Student: In glycine cleavage H-protein, one lysine stands out, because it is the residue that carries the lipoyl group. I want to know what a small protein needs in order to sit on the surface around it. The target comes from Lactobacillaceae, and this may be only one domain of it: MDNEMSYFWQEKLANGHTRIGLNDTGRQETGDIAFIDFPDNLKRLQIGQTLLSLESDKTVLELPAPITGELVQINPRLKTHPADLNSSDPAKNWIAEVK
The starting minibinder, 94 residues long, is this one: MSEYQKRYEQLMAMKKLMLRTAKSEEGKRALREALERIREERPSNAEEVIEAMEGFLEVMPEDDREELIRLIREVNDPKKVEQLILQVLDEVEQ

Modelled complex:
């Protein structure tokens, strides 16, 4: 179904921003990731709109944003190290920070 | 084997071949030059990508070169080749 909203963890940071990343369910469902892409000129997340697309050994998938907010940053390592999303370490598998 | 698994294996094979040559300073420099040509020329198909990468292909062992060319043609997606080059360069350049 549209269970992709449940693929994310969310964490409110001390500065009031919210960080999102890929949780255990998301990692199991996406498989080993070879390629990640973000929409051009992404400045704001809107719940249900595409946050990223990925290609893996299991699937090609567009993941919708689980929240609405102004984009502070995307994890800068993901374009060149997409396998970081496969890590169980939240310092690696985080995707975006919003305010 | 699914279509997704096959494509994944093709992408990983290309990356592995490029990494083997890019670990040397000569290979790394040639791969950077290939990236610069790709970004300037904006190839739209496999043959144009292969042409932009000719300097890197020349420094590869012959068997690796032939296999990389075959994979580039099979995938036929210049943007994916460019992104794999970025992944390779990031791995070898710290």
């Amino acid at each position: 179904m549209d269970n992709e909203m449940s693929y994310f963890w969310q964490e409110k940071l001390a500065n009031g921003h919210t960080r999102i990343g890929l949780n255990d369910t998301g990692r199991q469902e996406t498989g080993d990731i070879a390629f990640i892409d973000f929409p051009d000129n992404l400045k704001r997340l809107q719940i249900g709109q595409t946050l990223l697309s990925l290609e893996s050994d299991k699937t090609v998938l567009e993941l919708p944003a689980p929240i609405t907010g102004e984009l502070v940053q995307i994890n800068p390592r993901l374009k060149t190290h997409p396998a970081d999303l496969n890590s169980s370490d939240p310092a690696k598998n985080w995707i975006a920070e919003v305010k | 084997m699914s279509e997704y698994q096959k494509r994944y294996e093709q992408l990983m094979a290309m990356k592995k071949l490029m990494l083997r040559t890019a670990k040397s300073e000569e290979g790394k420099r040639a791969l950077r030059e290939a990236l610069e040509r790709i970004r300037e020329e904006r190839p739209s198909n496999a043959e144009e990508v292969i042409e932009a990468m000719e300097g890197f292909l020349e420094v590869m062992p012959e068997d690796d070169r032939e296999e990389l060319i075959r994979l580039i043609r099979e995938v036929n997606d210049p943007k994916k080749v460019e992104q794999l080059i970025l992944q390779v360069l990031d791995e070898v350049e710290q």
Where do the two meet?

Tutor: That lysine is the target's Lys58, in a loop with Asp57 and Thr59. Around it lie the strand residues Ala34, Phe35, Ile36, Asp37, Glu55, Ser56 and Val60, and a second edge made of Lys79, Thr80, His81 and Pro82. The binder covers this with two helices. On helix 1, Tyr4 and Tyr8 sit by the lysine loop, and the backbone of Gln5 hydrogen-bonds with the backbone of Asp57. On helix 5, Lys80, Gln83, Gln87 and Asp90 run from Phe35 to the second edge. Structures and binding outcomes here are all calculated; none has been measured. Each variant is compared with the best design so far, which we call the reference.

Student: Start at the far end of helix 5. What does Asp90→Glu do?

Tutor: The binder's Asp90 lies against the target's Thr80 and His81 and hydrogen-bonds to His81. The swap lengthens the side chain by one carbon and keeps the negative charge. The variant comes out about level with the reference as a predicted binder, so the reference stays. Glu90 keeps all of those contacts, and the binder's Leu11 and Leu84 now also touch Phe35. Probably the retained acid is what matters at this spot, and the extra length changes little.

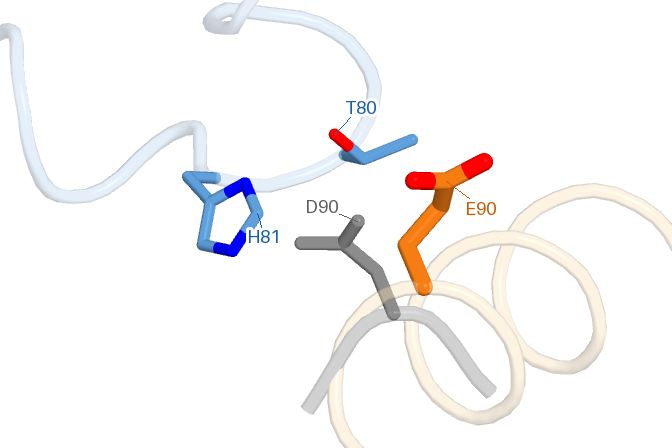
Asp90→Glu on the binder, beside the target's Thr80 and His81, with the old side chain in gray, the new one in orange and the target in blue. In every panel, a dashed line is a polar contact in that particular model; the description keeps to bonds found in a majority of the models.

Student: Next, three swaps together: Tyr4→Val, Tyr8→Ile and Gln83→Ser. What were those residues doing?

Tutor: Tyr4 rests on Lys58, Thr59 and Val60. Tyr8 covers Asp32, Ala34, Ser56 and Asp57, while Gln83 lies on Phe35. With all three replaced, the variant is far less likely to bind, by the model, and the reference is unchanged. The prediction no longer settles on one way of docking, so there are no new contacts to read. A fair inference is that two aromatic rings are a lot of surface to give up at once, but the three swaps can't be told apart here.

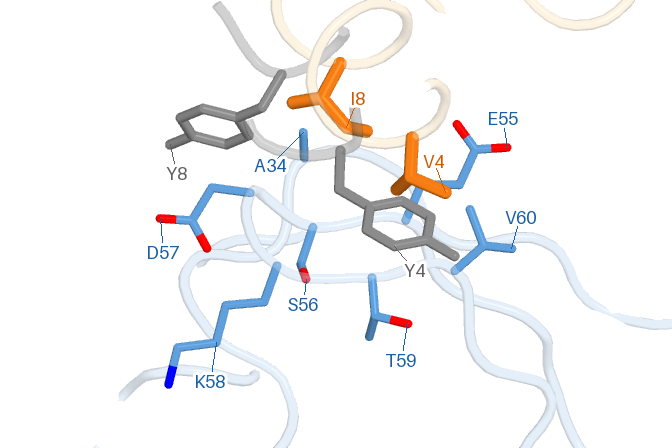
Tyr4→Val and Tyr8→Ile on the binder's helix 1, near the target's Ala34, Glu55, Ser56, Asp57, Lys58, Thr59 and Val60.

Student: Another triple: Met12→Arg, Gln83→Arg and Asp90→Asn. Two of these add positive charge and one removes a negative charge.

Tutor: In the reference, Met12 touches Ala34, Gln83 lies on Phe35, and Asp90 holds Thr80 and His81. The variant is a poorer predicted binder, and it is set aside. Its placement on the target is uncertain, so the new side chains have no dependable contacts. Putting charge where Met12 and Gln83 meet Ala34 and Phe35, both nonpolar, is a plausible cost. Which swap hurts most is unknown.

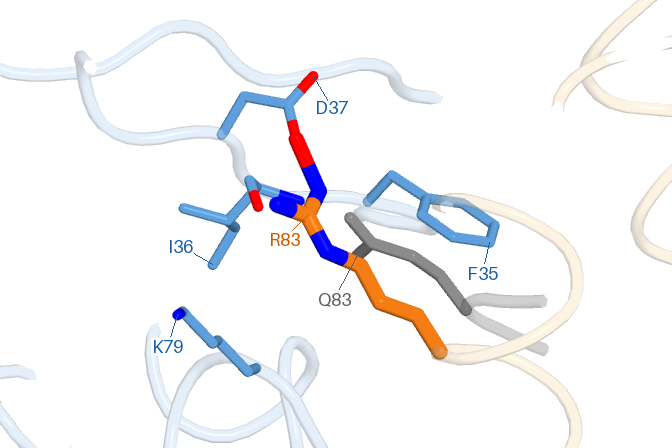
Gln83→Arg on the binder's helix 5, near the target's Phe35, Ile36, Asp37 and Lys79.

Student: If Tyr4 works through its ring, would a bigger ring do? Take Tyr4→Trp alone.

Tutor: The old ring packs against Lys58, Thr59 and Val60. By the model, the tryptophan variant is less likely to bind, and the tyrosine stays in the reference. No reliable pose comes with it, so the contacts don't show why. Trp is bulkier than Tyr and lacks its hydroxyl, and either difference could matter. Because this swap was made alone, the loss does belong to position 4.

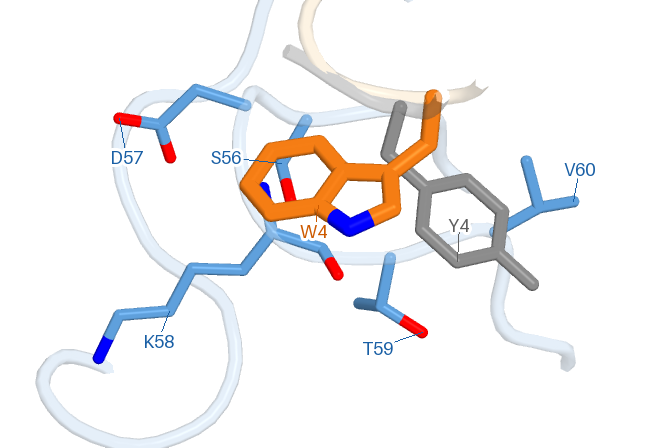
Tyr4→Trp on the binder, laid onto the earlier design's pose, near the target's Ser56, Asp57, Lys58, Thr59 and Val60.

Student: What about going greasy instead, with Tyr4→Leu, Lys80→Ile and Asp90→Glu in one variant?

Tutor: Tyr4 covers the lysine loop as before. Lys80 lies along Phe35 and forms a salt bridge with the target's Glu55, and Asp90 reaches Thr80 and His81. This combination is a much poorer predicted binder, and the reference holds. Again the model can't place the variant with confidence. Isoleucine cannot pair with the charge of Glu55, which may explain part of the drop. Asp90→Glu was neutral by itself, so suspicion falls on the other two, though nothing here separates them.

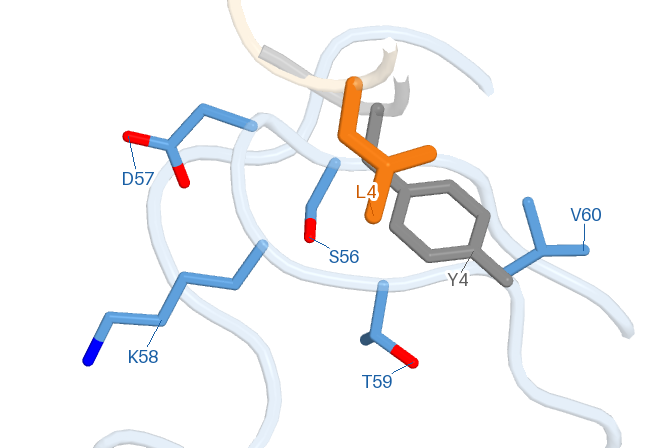
Tyr4→Leu on the binder, near the target's Ser56, Asp57, Lys58, Thr59 and Val60.

Student: Now Leu19→Lys, Glu51→Ala and Lys80→His. Do the first two even face the target?

Tutor: No, neither Leu19 nor Glu51 has a steady contact with it. Only Lys80 does, through Phe35 and Glu55. The variant is less likely to bind, by the model, so nothing carries forward. Its docking is poorly defined. Histidine is usually less positively charged than lysine, so a weaker pairing with Glu55 is one possibility. The two distant swaps could also have affected the binder itself.

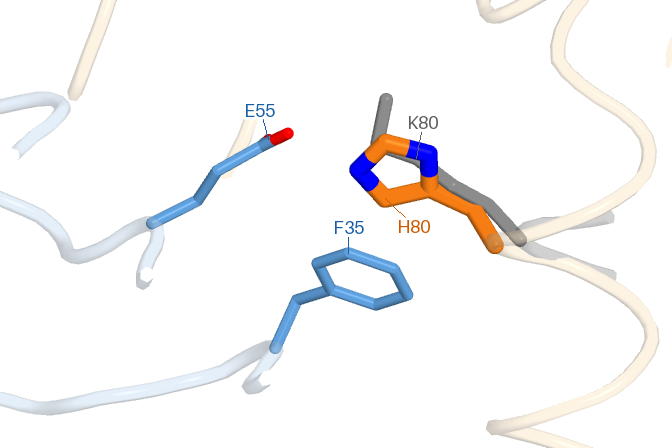
Lys80→His on the binder's helix 5, near the target's Phe35 and Glu55.

Student: Back to position 83, by itself this time: Gln83→Ile.

Tutor: Gln83 touches only Phe35. Swapping in isoleucine leaves the prediction about where it was, and the reference keeps its glutamine. Ile83 still packs against Phe35 and adds Lys79, while the side chain of the binder's Gln87 now hydrogen-bonds to the backbone of Lys79. So a nonpolar side chain seems to be tolerated beside Phe35, even though the added contacts bring no clear gain.

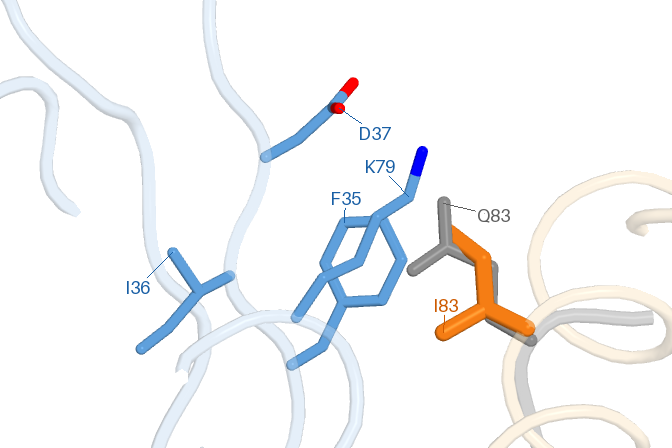
Gln83→Ile on the binder, near the target's Phe35, Ile36, Asp37 and Lys79.

Student: Then a harsher set: Tyr8→Arg, Lys80→Glu and Gln87→Ala.

Tutor: Tyr8 covers Asp32, Ala34, Ser56 and Asp57, and Lys80 pairs with Glu55. Gln87 packs on Thr80 and Pro82, and its side chain hydrogen-bonds to the backbone of Ala34. With all three gone, the variant is far less likely to bind, by the model, and it is dropped. No trustworthy pose remains. Glu80 would put a negative charge near the target's own Glu55, which should repel it, but the other two swaps may share the blame.

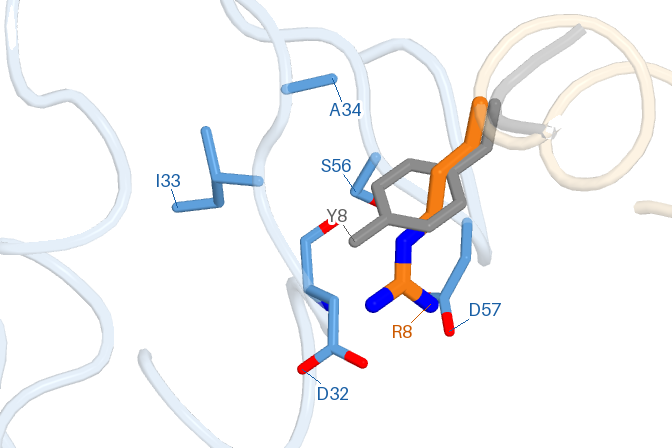
Tyr8→Arg on the binder, laid onto the earlier design's pose, near the target's Asp32, Ile33, Ala34, Ser56 and Asp57.

Student: And Ser2→His with Tyr4→Met and Tyr8→His?

Tutor: Ser2 makes only a slight contact with Asp57, while the two tyrosines cover the lysine loop and the strand next to it. This variant is a poorer predicted binder, so both tyrosines remain in the reference. The model gives no firm placement for the new residues. Methionine has no aromatic ring and histidine's is smaller than tyrosine's, so lost ring surface is a reasonable guess, shared across the group.

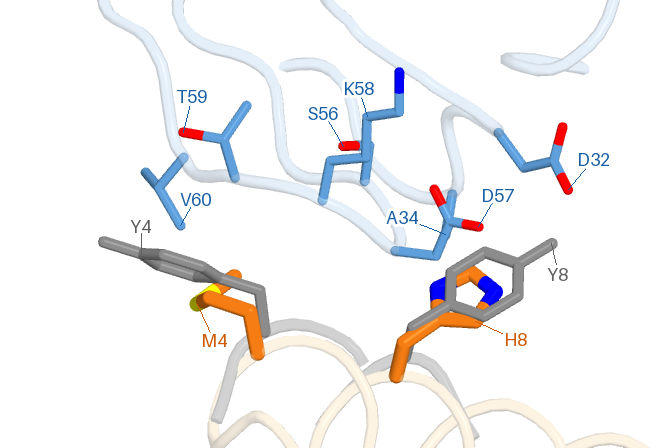
Tyr4→Met and Tyr8→His on the binder, near the target's Asp32, Ala34, Ser56, Asp57, Lys58, Thr59 and Val60.

Student: Gln87 was only part of a group before. What if Gln87→Ala is the single swap?

Tutor: That removes a side chain that packs on Thr80 and Pro82 and hydrogen-bonds to the backbone of Ala34. By the model, binding becomes less likely, and the glutamine stays. The variant's pose is unsure. Alanine is too short to cover as much and has no side-chain amide to form that hydrogen bond, which is probably reason enough. This time the loss can be assigned to position 87.

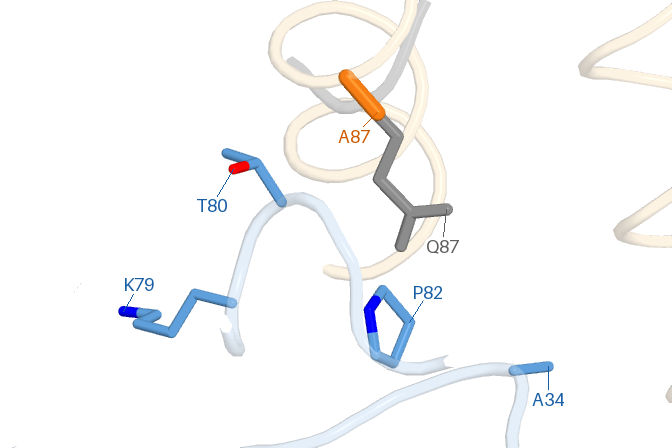
Gln87→Ala on the binder's helix 5, near the target's Ala34, Lys79, Thr80 and Pro82.

Student: Position 83 accepted isoleucine. Does Gln83→Phe change anything?

Tutor: The old glutamine had only Phe35 to lean on. The phenylalanine variant is a better predicted binder, and it becomes the new reference. Phe83 packs against Phe35, Ile36, Lys79 and Pro82. There are losses elsewhere: Met12 no longer touches Ala34, Gln87 gives up its hydrogen bond to the Ala34 backbone, and Asp90 no longer packs on His81. The likely reason for the net gain is a large aromatic side chain covering more nonpolar surface.

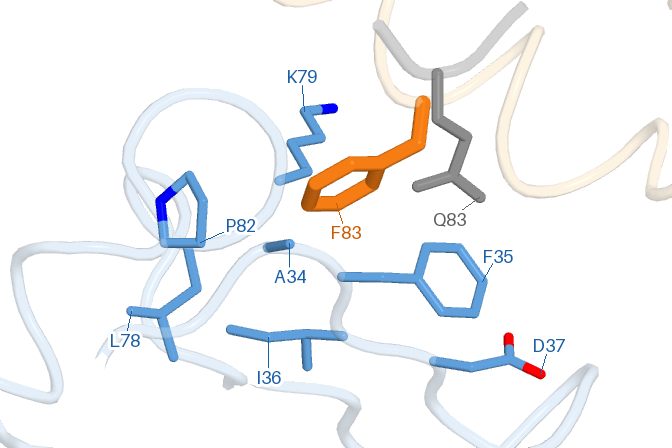
Gln83→Phe on the binder, near the target's Ala34, Phe35, Ile36, Asp37, Leu78, Lys79 and Pro82.

Student: From that reference, try Arg7→Asn, Leu11→Met and Lys79→Arg together.

Tutor: Arg7 brushes Glu55 and Leu11 brushes Ala34. The binder's Lys79, not to be confused with the target's, packs on Phe35 and forms a salt bridge with Asp37. The variant is much more likely to bind, by the model, and all three swaps carry forward. Asn7 has no steady contact, Met11 now packs properly on Ala34, and Arg79 keeps both the packing and the salt bridge. Met11's firmer contact may contribute, but the contacts look modest for so large a gain, and it can't be divided among the three.

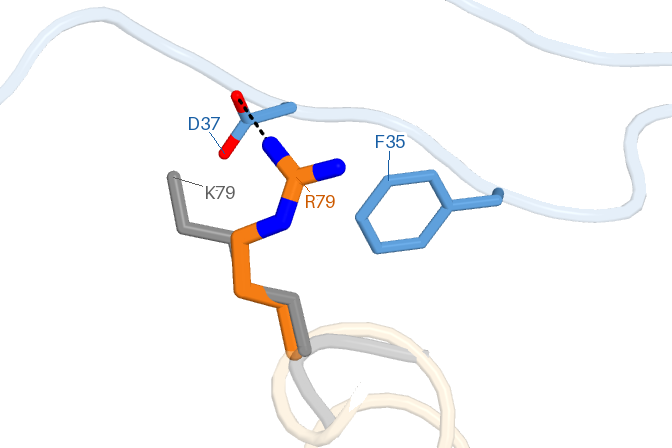
Lys79→Arg on the binder's helix 5, near the target's Phe35 and Asp37.

Student: Would a longer, charged side chain work at position 87, as in Gln87→Arg?

Tutor: In this reference Gln87 packs on Thr80 and Pro82. The arginine variant is a far poorer predicted binder, so the glutamine stays once more. No dependable pose is left to inspect. Arginine is larger and positively charged, and either trait may be unwelcome there. Alanine, which is smaller and uncharged, also lost out at this position, so glutamine's middling size and neutral polarity seem to suit it.

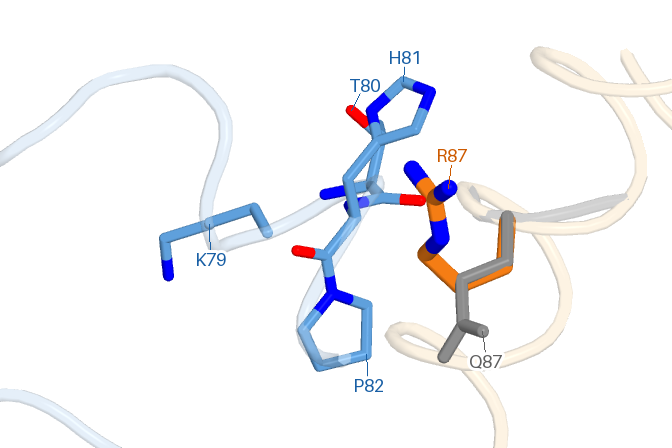
Gln87→Arg on the binder, laid onto the earlier design's pose, near the target's Lys79, Thr80, His81 and Pro82.

Student: Asn7 is idle in the reference. What does Asn7→His do?

Tutor: It starts from no steady target contact at all. The histidine variant is more likely to bind, by the model, and it replaces the reference. His7 now packs against Glu55. A larger side chain that can reach an acidic neighbor probably accounts for the improvement.

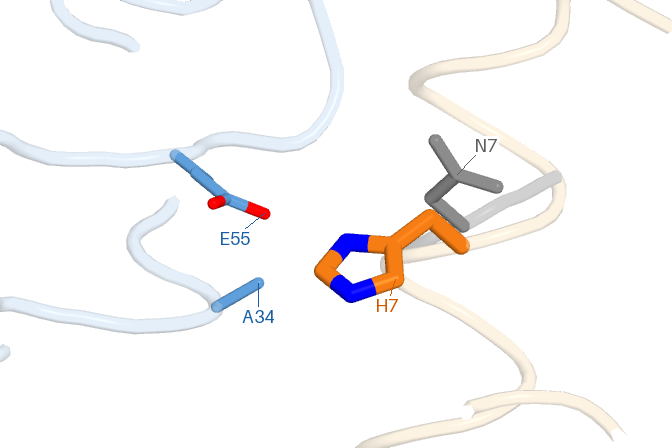
Asn7→His on the binder's helix 1, near the target's Ala34 and Glu55.

Student: And Ala13→Glu, also on helix 1?

Tutor: Ala13 has no steady contact with the target. Predicted binding is essentially unchanged, and the reference keeps its alanine. Glu13 doesn't touch the target either, which fits the flat result.

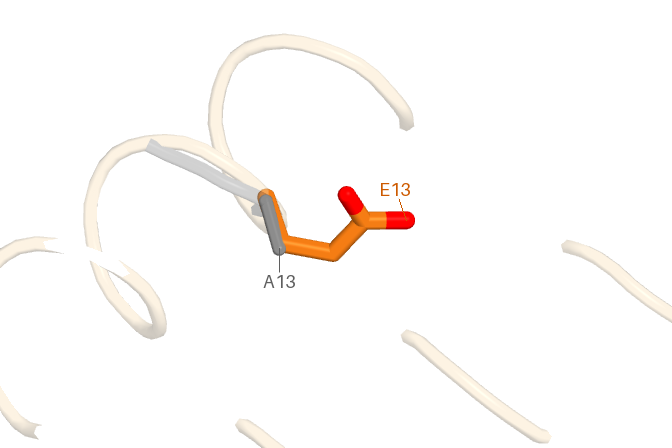
Ala13→Glu on the binder, where no target residue is close enough to be drawn.

Student: One more combination: Tyr4→Pro, Glu36→Lys and Lys80→His.

Tutor: Tyr4 packs on Lys58, Thr59 and Val60, Glu36 touches nothing on the target, and Lys80 holds Phe35 and Glu55. The variant is a poorer predicted binder and is not kept. This one does have a readable pose. Pro4 keeps Lys58 and Thr59 but loses Val60. His80 packs on Phe35 and Glu55 and hydrogen-bonds to Glu55, as His7 now does too. The added hydrogen bonds evidently don't make up for the rest. Losing the tyrosine ring is a likely part of that, though the swaps came together.

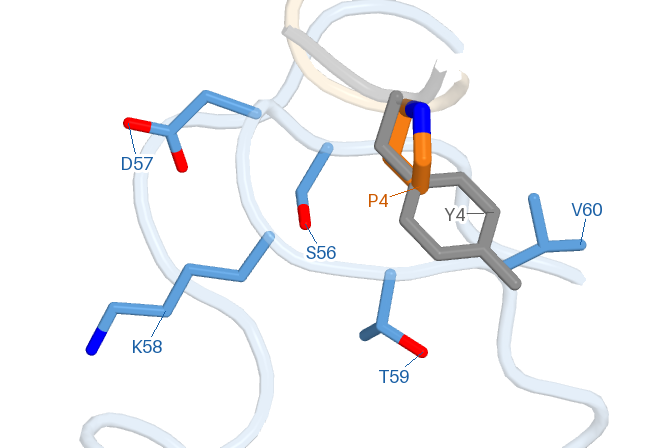
Tyr4→Pro on the binder, near the target's Ser56, Asp57, Lys58, Thr59 and Val60.

Student: So which design stands at the end?

Tutor: The one that gained His7. Compared with the start, it carries Arg7→His, Leu11→Met, Lys79→Arg and Gln83→Phe, and it is a far better predicted binder than the starting design. Its sequence is: MSEYQKHYEQMMAMKKLMLRTAKSEEGKRALREALERIREERPSNAEEVIEAMEGFLEVMPEDDREELIRLIREVNDPRKVEFLILQVLDEVEQ

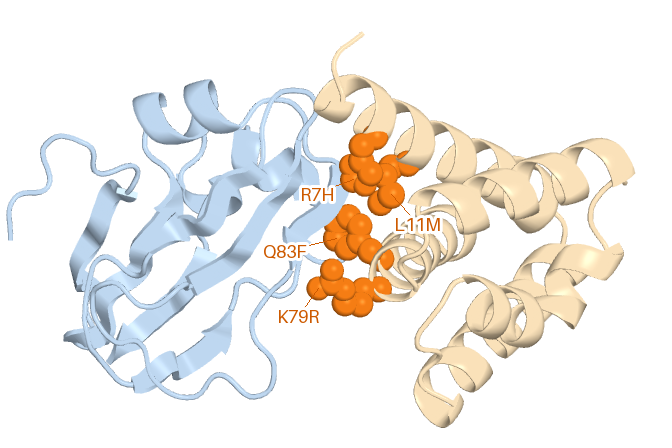
The whole final complex, with the target in pale blue, the binder in pale orange and the side chains that differ from the start as orange spheres.

Student: What does this target want from a binder, then?

Tutor: The predictions favor a tyrosine at position 4, over the target's Lys58 loop. Tryptophan alone did worse there, and Val, Leu, Met and Pro all sat in losing groups. Tyr8 looks similar, but it was only ever changed alongside other residues, so its case is weaker.

Beside Phe35, position 83 favors a large aromatic side chain. Phenylalanine helped by itself and isoleucine was neutral, while serine and arginine appeared only in groups that lost.

Positive charge suits the target's acids. Lys80 pairs with Glu55, and every group that replaced it fared worse, though never in isolation. Arg79 pairs with Asp37, as the lysine before it did. His7, next to Glu55, improved on asparagine in a single swap. Met11 on Ala34 arrived in a winning group, so its own share is unknown.

At the Thr80 and Pro82 edge, the predictions favor keeping Gln87, since both alanine and arginine lost there as single swaps. Position 90 favors an acid near His81: glutamate matched aspartate, and asparagine was seen only in a losing group.

What to avoid, then, is trimming the tyrosines, losing the positive charge that faces Glu55, and putting a positive charge at position 87. Whether any of these designs binds in reality is still unknown.